Q: The target is a DinB superfamily protein from Chthonomonas, possibly a single domain of it.

Target sequence: MRVQDYVAEHTRAIAESLAHFVRTTAPDKLNWRVPVSDGVTTRSVLDLVAECVAVNYSFASYLHGEPHDMEPPVFQEAEPALQALLESADALAKSIESLSDADLEREYERRNARIPGHRFILMGYRNMAYHAGQVNFIQTLYGDTEFHVPPNWR

Starting minibinder: SVEELLEKVLEKAKKRGFNDPKSFLIFFIFAYKTGNYDFLKAFGVDEDDLKDLEDLVRLMRKYLEEKEN

Predicted starting complex, target first:
């Protein structure tokens, strides 16, 4: 199995896991911004999905030599957000699958960092995994202590 | 028309939360160049529209190169 195929597979899989946590979030909590210290704005579940969508498309564009950092979309409803999440993860996964072994050894420059390709391809996966944990934690904060184990973790 | 197809694509993008049309079109062109037709179809390019894709992308590039006039 090529490294590209392995990382692409897990990029798609973690998007499905994140989608599961979004689907198990109470509908009236999808746009809930957890109240914290005065003057601090938190991100809702749908804000976190929008971040993942923008990151997935952004890294895909870098991998194909047309780098652009996407502005996060704004989602009001779960269904458009979930569709965009899965589509963006698939786009990134396809970009990773298209890379040669030489592409894994070159450097990609983003926001004044030079990152080798074999690390750069992990960034979408890492971001989605990080935010999946945040979504599950938001569920706990409104009283839902169910783990909501994603089906693809079994 | 190709202009009507561009309007349809941008309208679908906006309804899905992509409020920056220039940023979105960069990714649309990228999807075209990499053969990601599932992406294109998700944003309103039907099988009947595929024959017009090259002209659509040319129009999108002109939109992205927008100059003051």
């Amino acid at each position: 199995m090529r490294v590209q195929d392995y990382v692409a597979e897990h990029t798609r899989a973690i998007a499905e896991s994140l989608a599961h946590f979004v689907r198990t979030t109470a509908p009236d909590k999808l746009n809930w911004r957890v109240p914290v210290s005065d003057g601090v704005t938190t991100r809702s579940v749908l804000d976190l999905v929008a971040e993942c969508v923008a990151v997935n498309y952004s890294f895909a564009s870098y991998l194909h030599g047309e780098p652009h950092d996407m502005e996060p979309p704004v989602f009001q409803e779960a269904e458009p957000a979930l569709q965009a999440l899965l589509e963006s993860a698939d786009a990134l996964a396809k970009s990773i699958e298209s890379l040669s072994d030489a592409d894994l050894e070159r450097e990609y420059e983003r926001r004044n960092a030079r990152i080798p390709g074999h690390r750069f391809i992990l960034m979408g996966y890492r971001n989605m995994a990080y935010h999946a944990g945040q979504v599950n934690f938001i569920q706990t904060l409104y009283g839902d202590t169910e783990f909501h184990v994603p089906p693809n973790w079994r | 028309s190709v202009e009507e197809l561009l309007e349809k694509v941008l309208e679908k993008a906006k309804k899905r939360g992509f409020n920056d049309p220039k940023s979105f079109l960069i990714f649309f062109i990228f999807a075209y160049k990499t053969g990601n037709y599932d992406f294109l179809k998700a944003f309103g390019v039907d099988e009947d529209d595929l024959k017009d894709l090259e002209d659509l992308v040319r129009l999108m590039r002109k939109y992205l190169e927008e100059k003051e006039n």

A: All structures and outcomes here are computed predictions, and none has been checked by experiment.

Q: Does G17S improve binding to the target?

A: No, predicted binding gets worse. Serine adds a side chain at a binder loop position where glycine allows unusual backbone angles. Neither this variant nor the starting design docks convincingly, so contacts cannot explain the drop. The start serves as the reference, the best design so far.

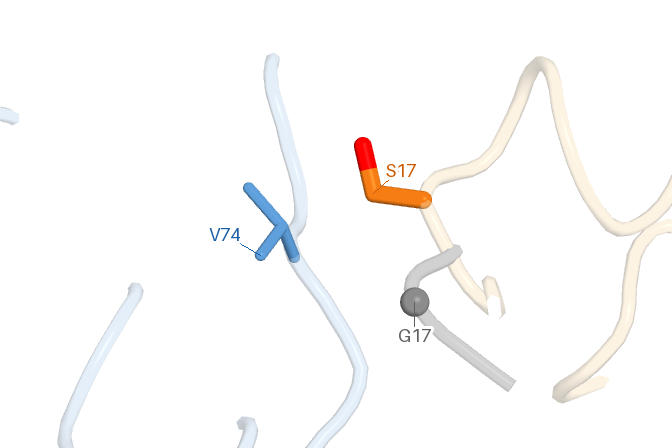
G17S near target Val74, with the old side chain in gray, the new one in orange and target residues in blue. In every panel, a dashed line is a polar contact in that particular model; some don't hold up in repeat predictions, and the text doesn't count them.

Q: Is the F30H/K33R/D49E variant worth pursuing for binding?

A: No, it is predicted to bind worse. In the binder's second helix, Phe30 becomes a more polar ring and Lys33 another cation, while Asp49 lengthens in the fourth. The placement stays uncertain, and no single mutation can be blamed.

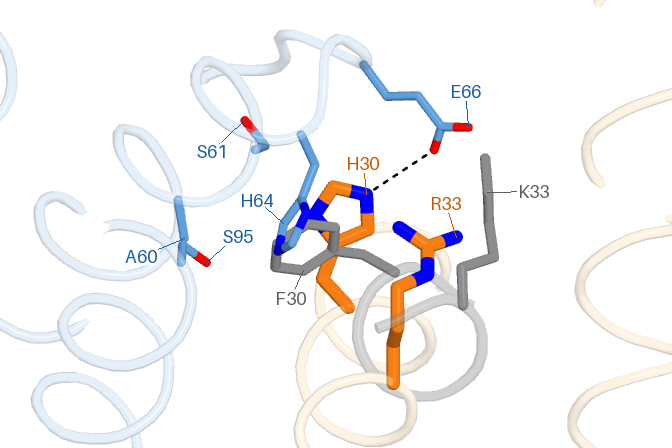
F30H and K33R with target Ala60, Ser61, His64 and Glu66.

Q: Would F18D hurt the binder's grip on the target?

A: Yes, it is expected to weaken binding. A hydrophobic ring in a binder loop becomes a small acid, which is costly to bury, though no reliable pose shows whether that matters.

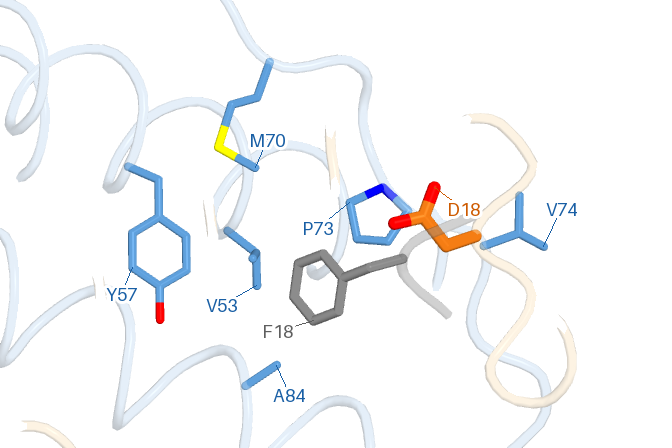
F18D with target Val53, Tyr57, Met70 and Pro73.

Q: Does F18P/D20N/F39E improve binding?

A: No, the prediction worsens. The binder gives up rings at loop position 18 and at position 39 in its third helix, and loses the loop charge of Asp20. With docking still unresolved, the cause is unclear.

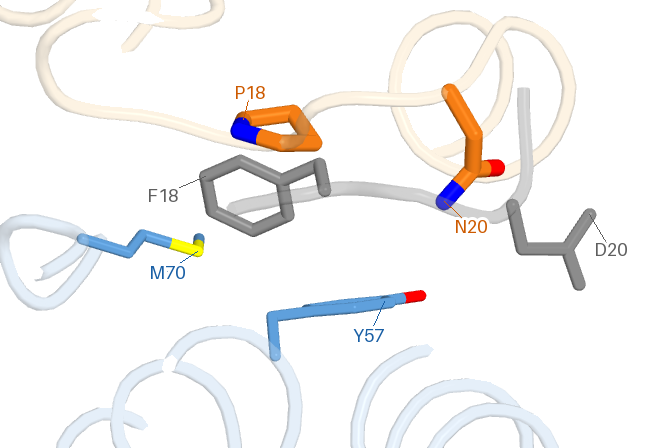
F18P and D20N with target Tyr57 and Met70.

Q: Is R16F worth pursuing?

A: No, modelled binding is poorer. An aromatic ring replaces a long, positive side chain in the binder's first helix, and there are no dependable contacts to compare.

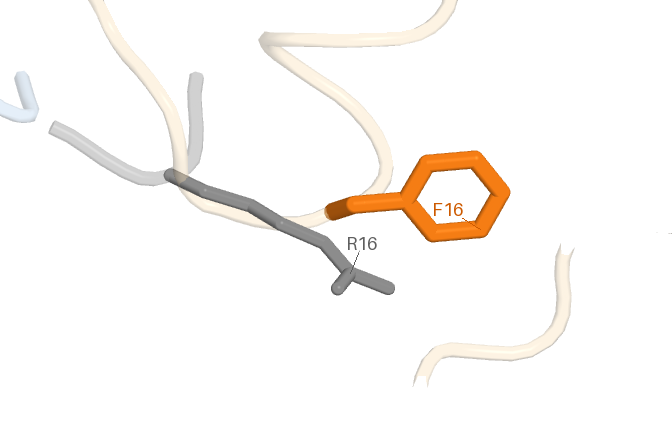
R16F, with no target residue close enough to be drawn.

Q: Would F27R hurt the grip?

A: Yes, predicted binding weakens. The binder's second helix trades a hydrophobic ring for a flexible cation, and the complex remains ill defined.

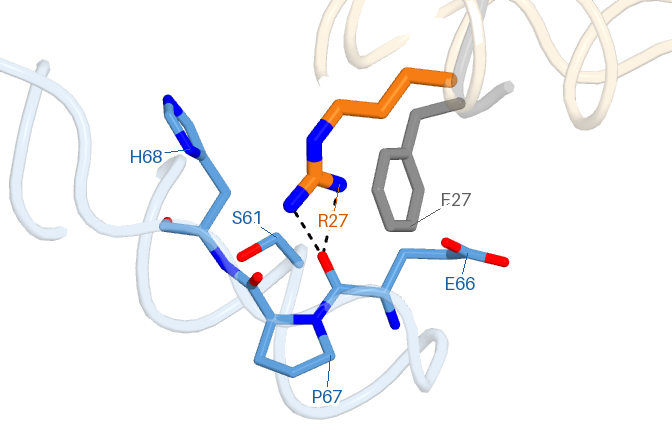
F27R with target Ser61, Glu66, Pro67 and His68.

Q: Does K22L/F30Y/E65K improve binding?

A: No, it is computed to make binding worse. The binder's second helix loses a charge and gains a ring hydroxyl, while a charge reverses in the fourth. No clear binding mode emerges to separate their effects.

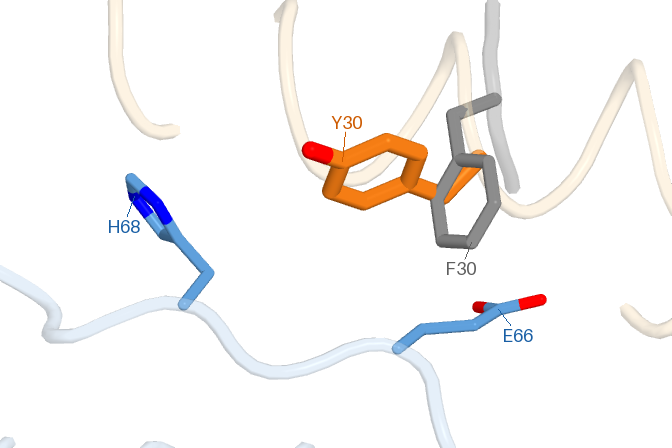
F30Y with target Glu66 and His68.

Q: Is D20F/K33M/F39M worth pursuing?

A: No, it is expected to bind worse. The binder's Asp20 and Lys33 turn hydrophobic, and Phe39 becomes a flexible methionine. Adding this greasy surface does not settle the binder on a site.

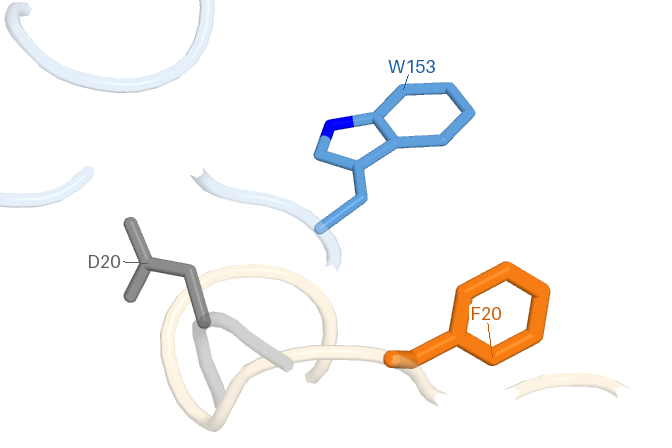
D20F with target Trp153.

Q: Would G17W/S23Y/F43Y hurt the grip?

A: Yes, the prediction is for weaker binding. Large rings replace the binder's loop Gly17 and second-helix Ser23, and Phe43 in the third helix gains a hydroxyl. Crowding is possible, but the pose is too uncertain to show it.

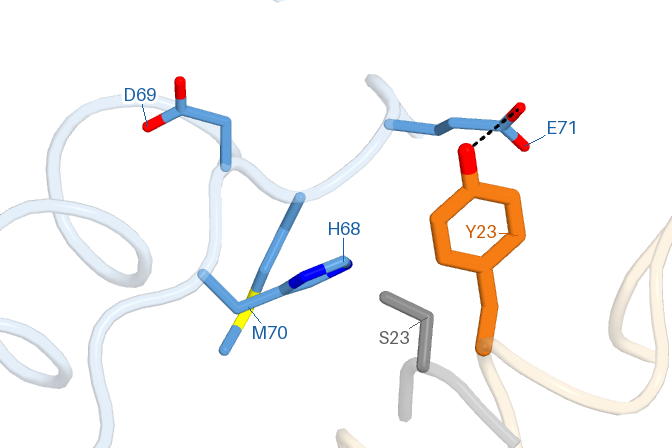
S23Y with target His68, Asp69, Met70 and Glu71.

Q: Does F18L improve binding?

A: No, predicted binding declines, again without a trustworthy pose. Leucine keeps this binder loop position hydrophobic, which hints that the size or flatness of phenylalanine matters too.

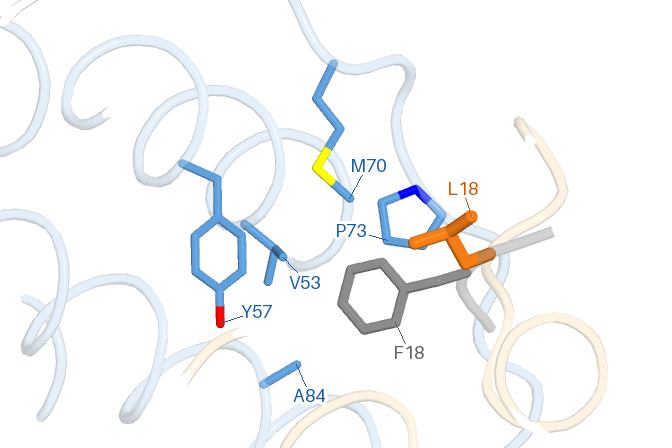
F18L with target Val53, Tyr57, Met70 and Pro73.

Q: Is F27I worth pursuing?

A: Not for binding, which is predicted to stay about the same. Isoleucine preserves the hydrophobic character that arginine removed from this binder position, although a tie between two poorly docked designs says little. The starting design is still the reference.

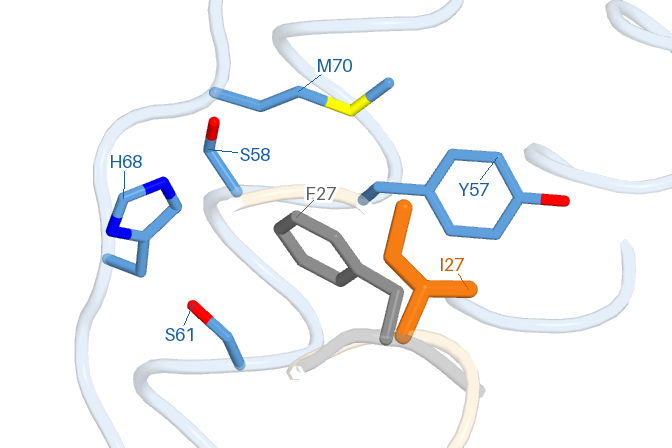
F27I with target Tyr57, Ser58, Ser61, His68 and Met70.

Q: Would K33R/N36D/R61E hurt the grip?

A: No, it is predicted to improve it greatly, and a well-defined complex appears. The binder's Arg33 forms a salt bridge with Glu66 in a target loop, and Asp36, in the loop after the binder's second helix, forms another with Lys94 on a target helix. Glu61, in the binder's fourth helix, has no lasting contact with the target.

The two charge pairs plausibly fix the binder's orientation, but none of the three mutations is isolated, and K33R also belongs to an earlier variant that fares worse. This variant becomes the reference.

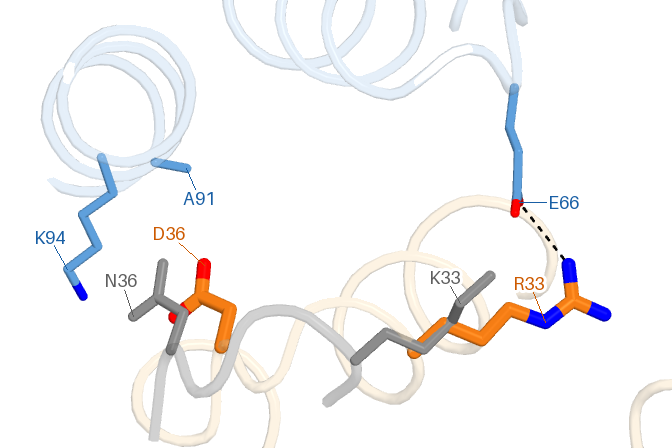
N36D and K33R with target Glu66, Ala91 and Lys94.

Q: Does F30H improve binding to the target?

A: Yes, modelled binding improves. The binder's Phe30 lies against target Ala60, Ser61 and His64, whereas His30 rests against Glu66, and the binder's Phe27 gains contact with target Ser61. A smaller, polar ring may suit this partly charged patch better.

F30H is carried forward. Its earlier appearance in a poorer variant shows why a mutation is hard to judge in company, or on a different background.

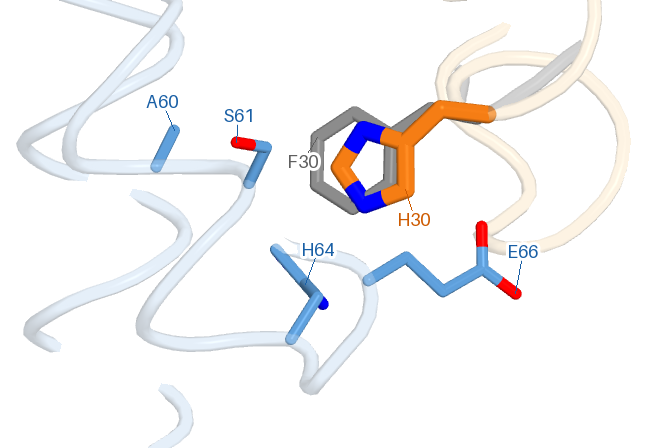
F30H with target Ala60, Ser61, His64 and Glu66.

Q: Is S23I worth pursuing?

A: No, it is predicted to bind far worse. The binder's Ser23 touches target Glu71 and hydrogen bonds to its backbone. Isoleucine has no hydroxyl for that bond and sits against target Tyr57, His68 and Met70 instead.

The binder shifts, bringing its Asp20 and Lys22 against target His68, with a hydrogen bond from Asp20. Meanwhile its Gly17 loses a backbone hydrogen bond to target Val74, and its Phe18 leaves target Val53 and Met70. A small polar residue seems to keep the binder aligned with this target loop, so Ser23 stays.

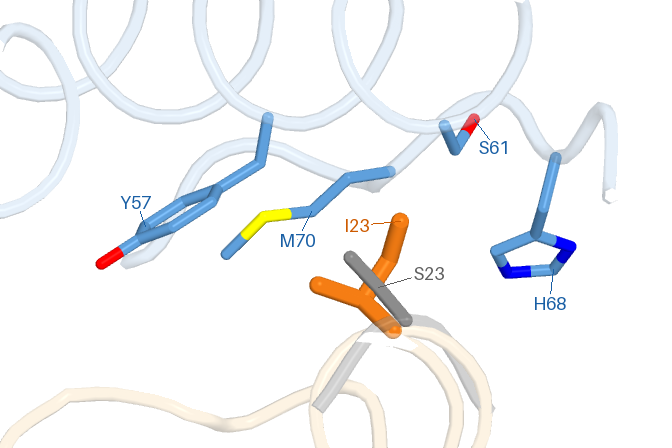
S23I with target Tyr57, Ser61, His68 and Met70.

Q: Would R16K/S23K/F27V hurt the grip?

A: Yes, predicted binding weakens sharply, and the binder no longer has a well-defined position. In the reference, its Arg16 touches target Gln83 and forms a salt bridge with Glu87, and its Ser23 bonds to the backbone of target Glu71. Its Phe27 nestles among target Tyr57, Ser58, Ser61, His68, Asp69 and Met70.

Lysine keeps the charge at 16 but changes its geometry, lysine at 23 is much longer than serine, and valine is probably too small to fill the space at 27. Any of these could contribute, and none is kept.

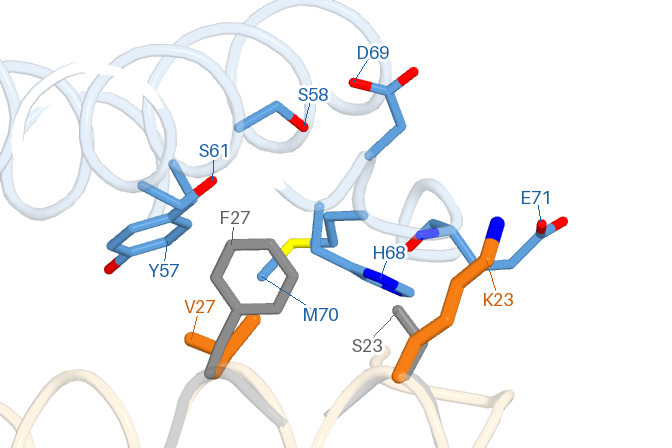
F27V and S23K with target Tyr57, Ser61, His68, Met70 and Glu71.

Q: Does T34H improve binding?

A: Yes, it is computed to bind better. Thr34, at the end of the binder's second helix, touches target His64. Histidine keeps that contact and adds a hydrogen bond to target Glu66, probably because its ring nitrogens reach farther than the threonine hydroxyl. T34H joins the reference.

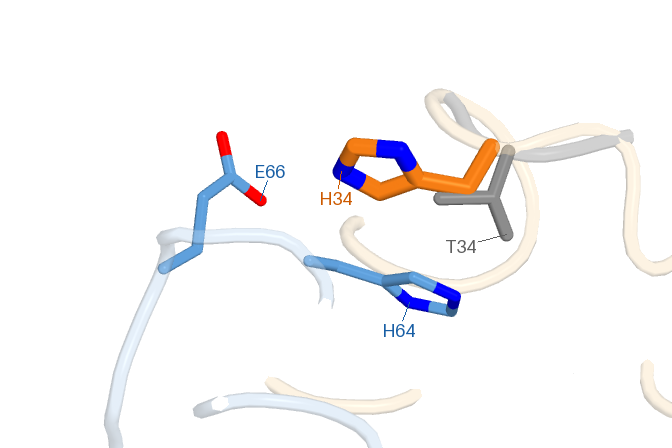
T34H with target His64 and Glu66.

Q: Is R16H worth pursuing?

A: No, it is expected to bind far worse. The binder's Arg16 contacts target Gln83 and pairs with Glu87, while the shorter, mostly neutral histidine only meets target Pro80. The binder's Phe18 also loses target Val53, and its Asp36 loses the salt bridge to target Lys94. Arginine's reach and charge appear to steady more than its own corner of the interface, so it stays.

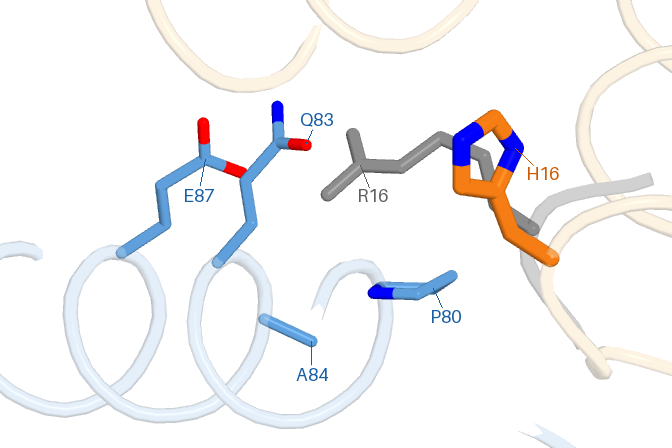
R16H with target Pro80, Gln83, Ala84 and Glu87.

Q: Which design is best overall?

A: It is K33R/N36D/R61E/F30H/T34H, which has a confidently modelled interface and is predicted to bind far better than the start.

Final sequence: SVEELLEKVLEKAKKRGFNDPKSFLIFFIHAYRHGDYDFLKAFGVDEDDLKDLEDLVRLMEKYLEEKEN

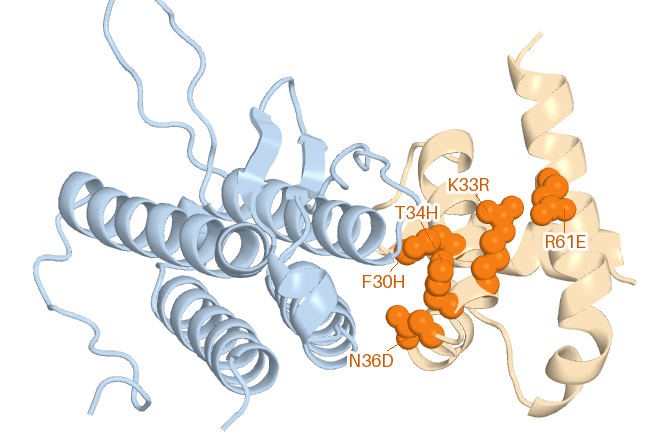
The whole final complex, with the target in pale blue, the binder in pale orange and side chains that differ from the start as orange spheres.

Q: What does this target want from a binder?

A: The predictions favor aromatic side chains in the middle of the site. The binder's Phe18 covers target Val53, Tyr57, Met70 and Pro73, and its Phe27 fits between the target's Tyr57 helix and His68 loop. Binder Phe39 and Ile26 add contacts with target Tyr57 and His68, respectively. Along the target's loop, the models favor small residues, with binder Gly17 bonding to the backbone of Val74 and binder Ser23 to that of Glu71.

Around target His64 and Glu66, they favor polar rings. In the final model, the binder's His30 touches target Ser61, His64 and Glu66 and hydrogen bonds to His64, while its His34 bonds to Glu66. Complementary charges complete the site, with binder Arg16 pairing with target Glu87, binder Arg33 with target Glu66, and binder Asp36 and Asp38 with target Lys94. The binder's Asp20 and Asp38 also lie near like charges, target Glu71 and Asp90, though no variant isolates whether that costs anything.

The predictions argue most strongly against bulk at binder position 23 and against losing the arginine at 16. More tentatively, since the evidence comes from poorly docked designs, they discourage replacing Gly17 or Phe18, or putting a positive charge at 27.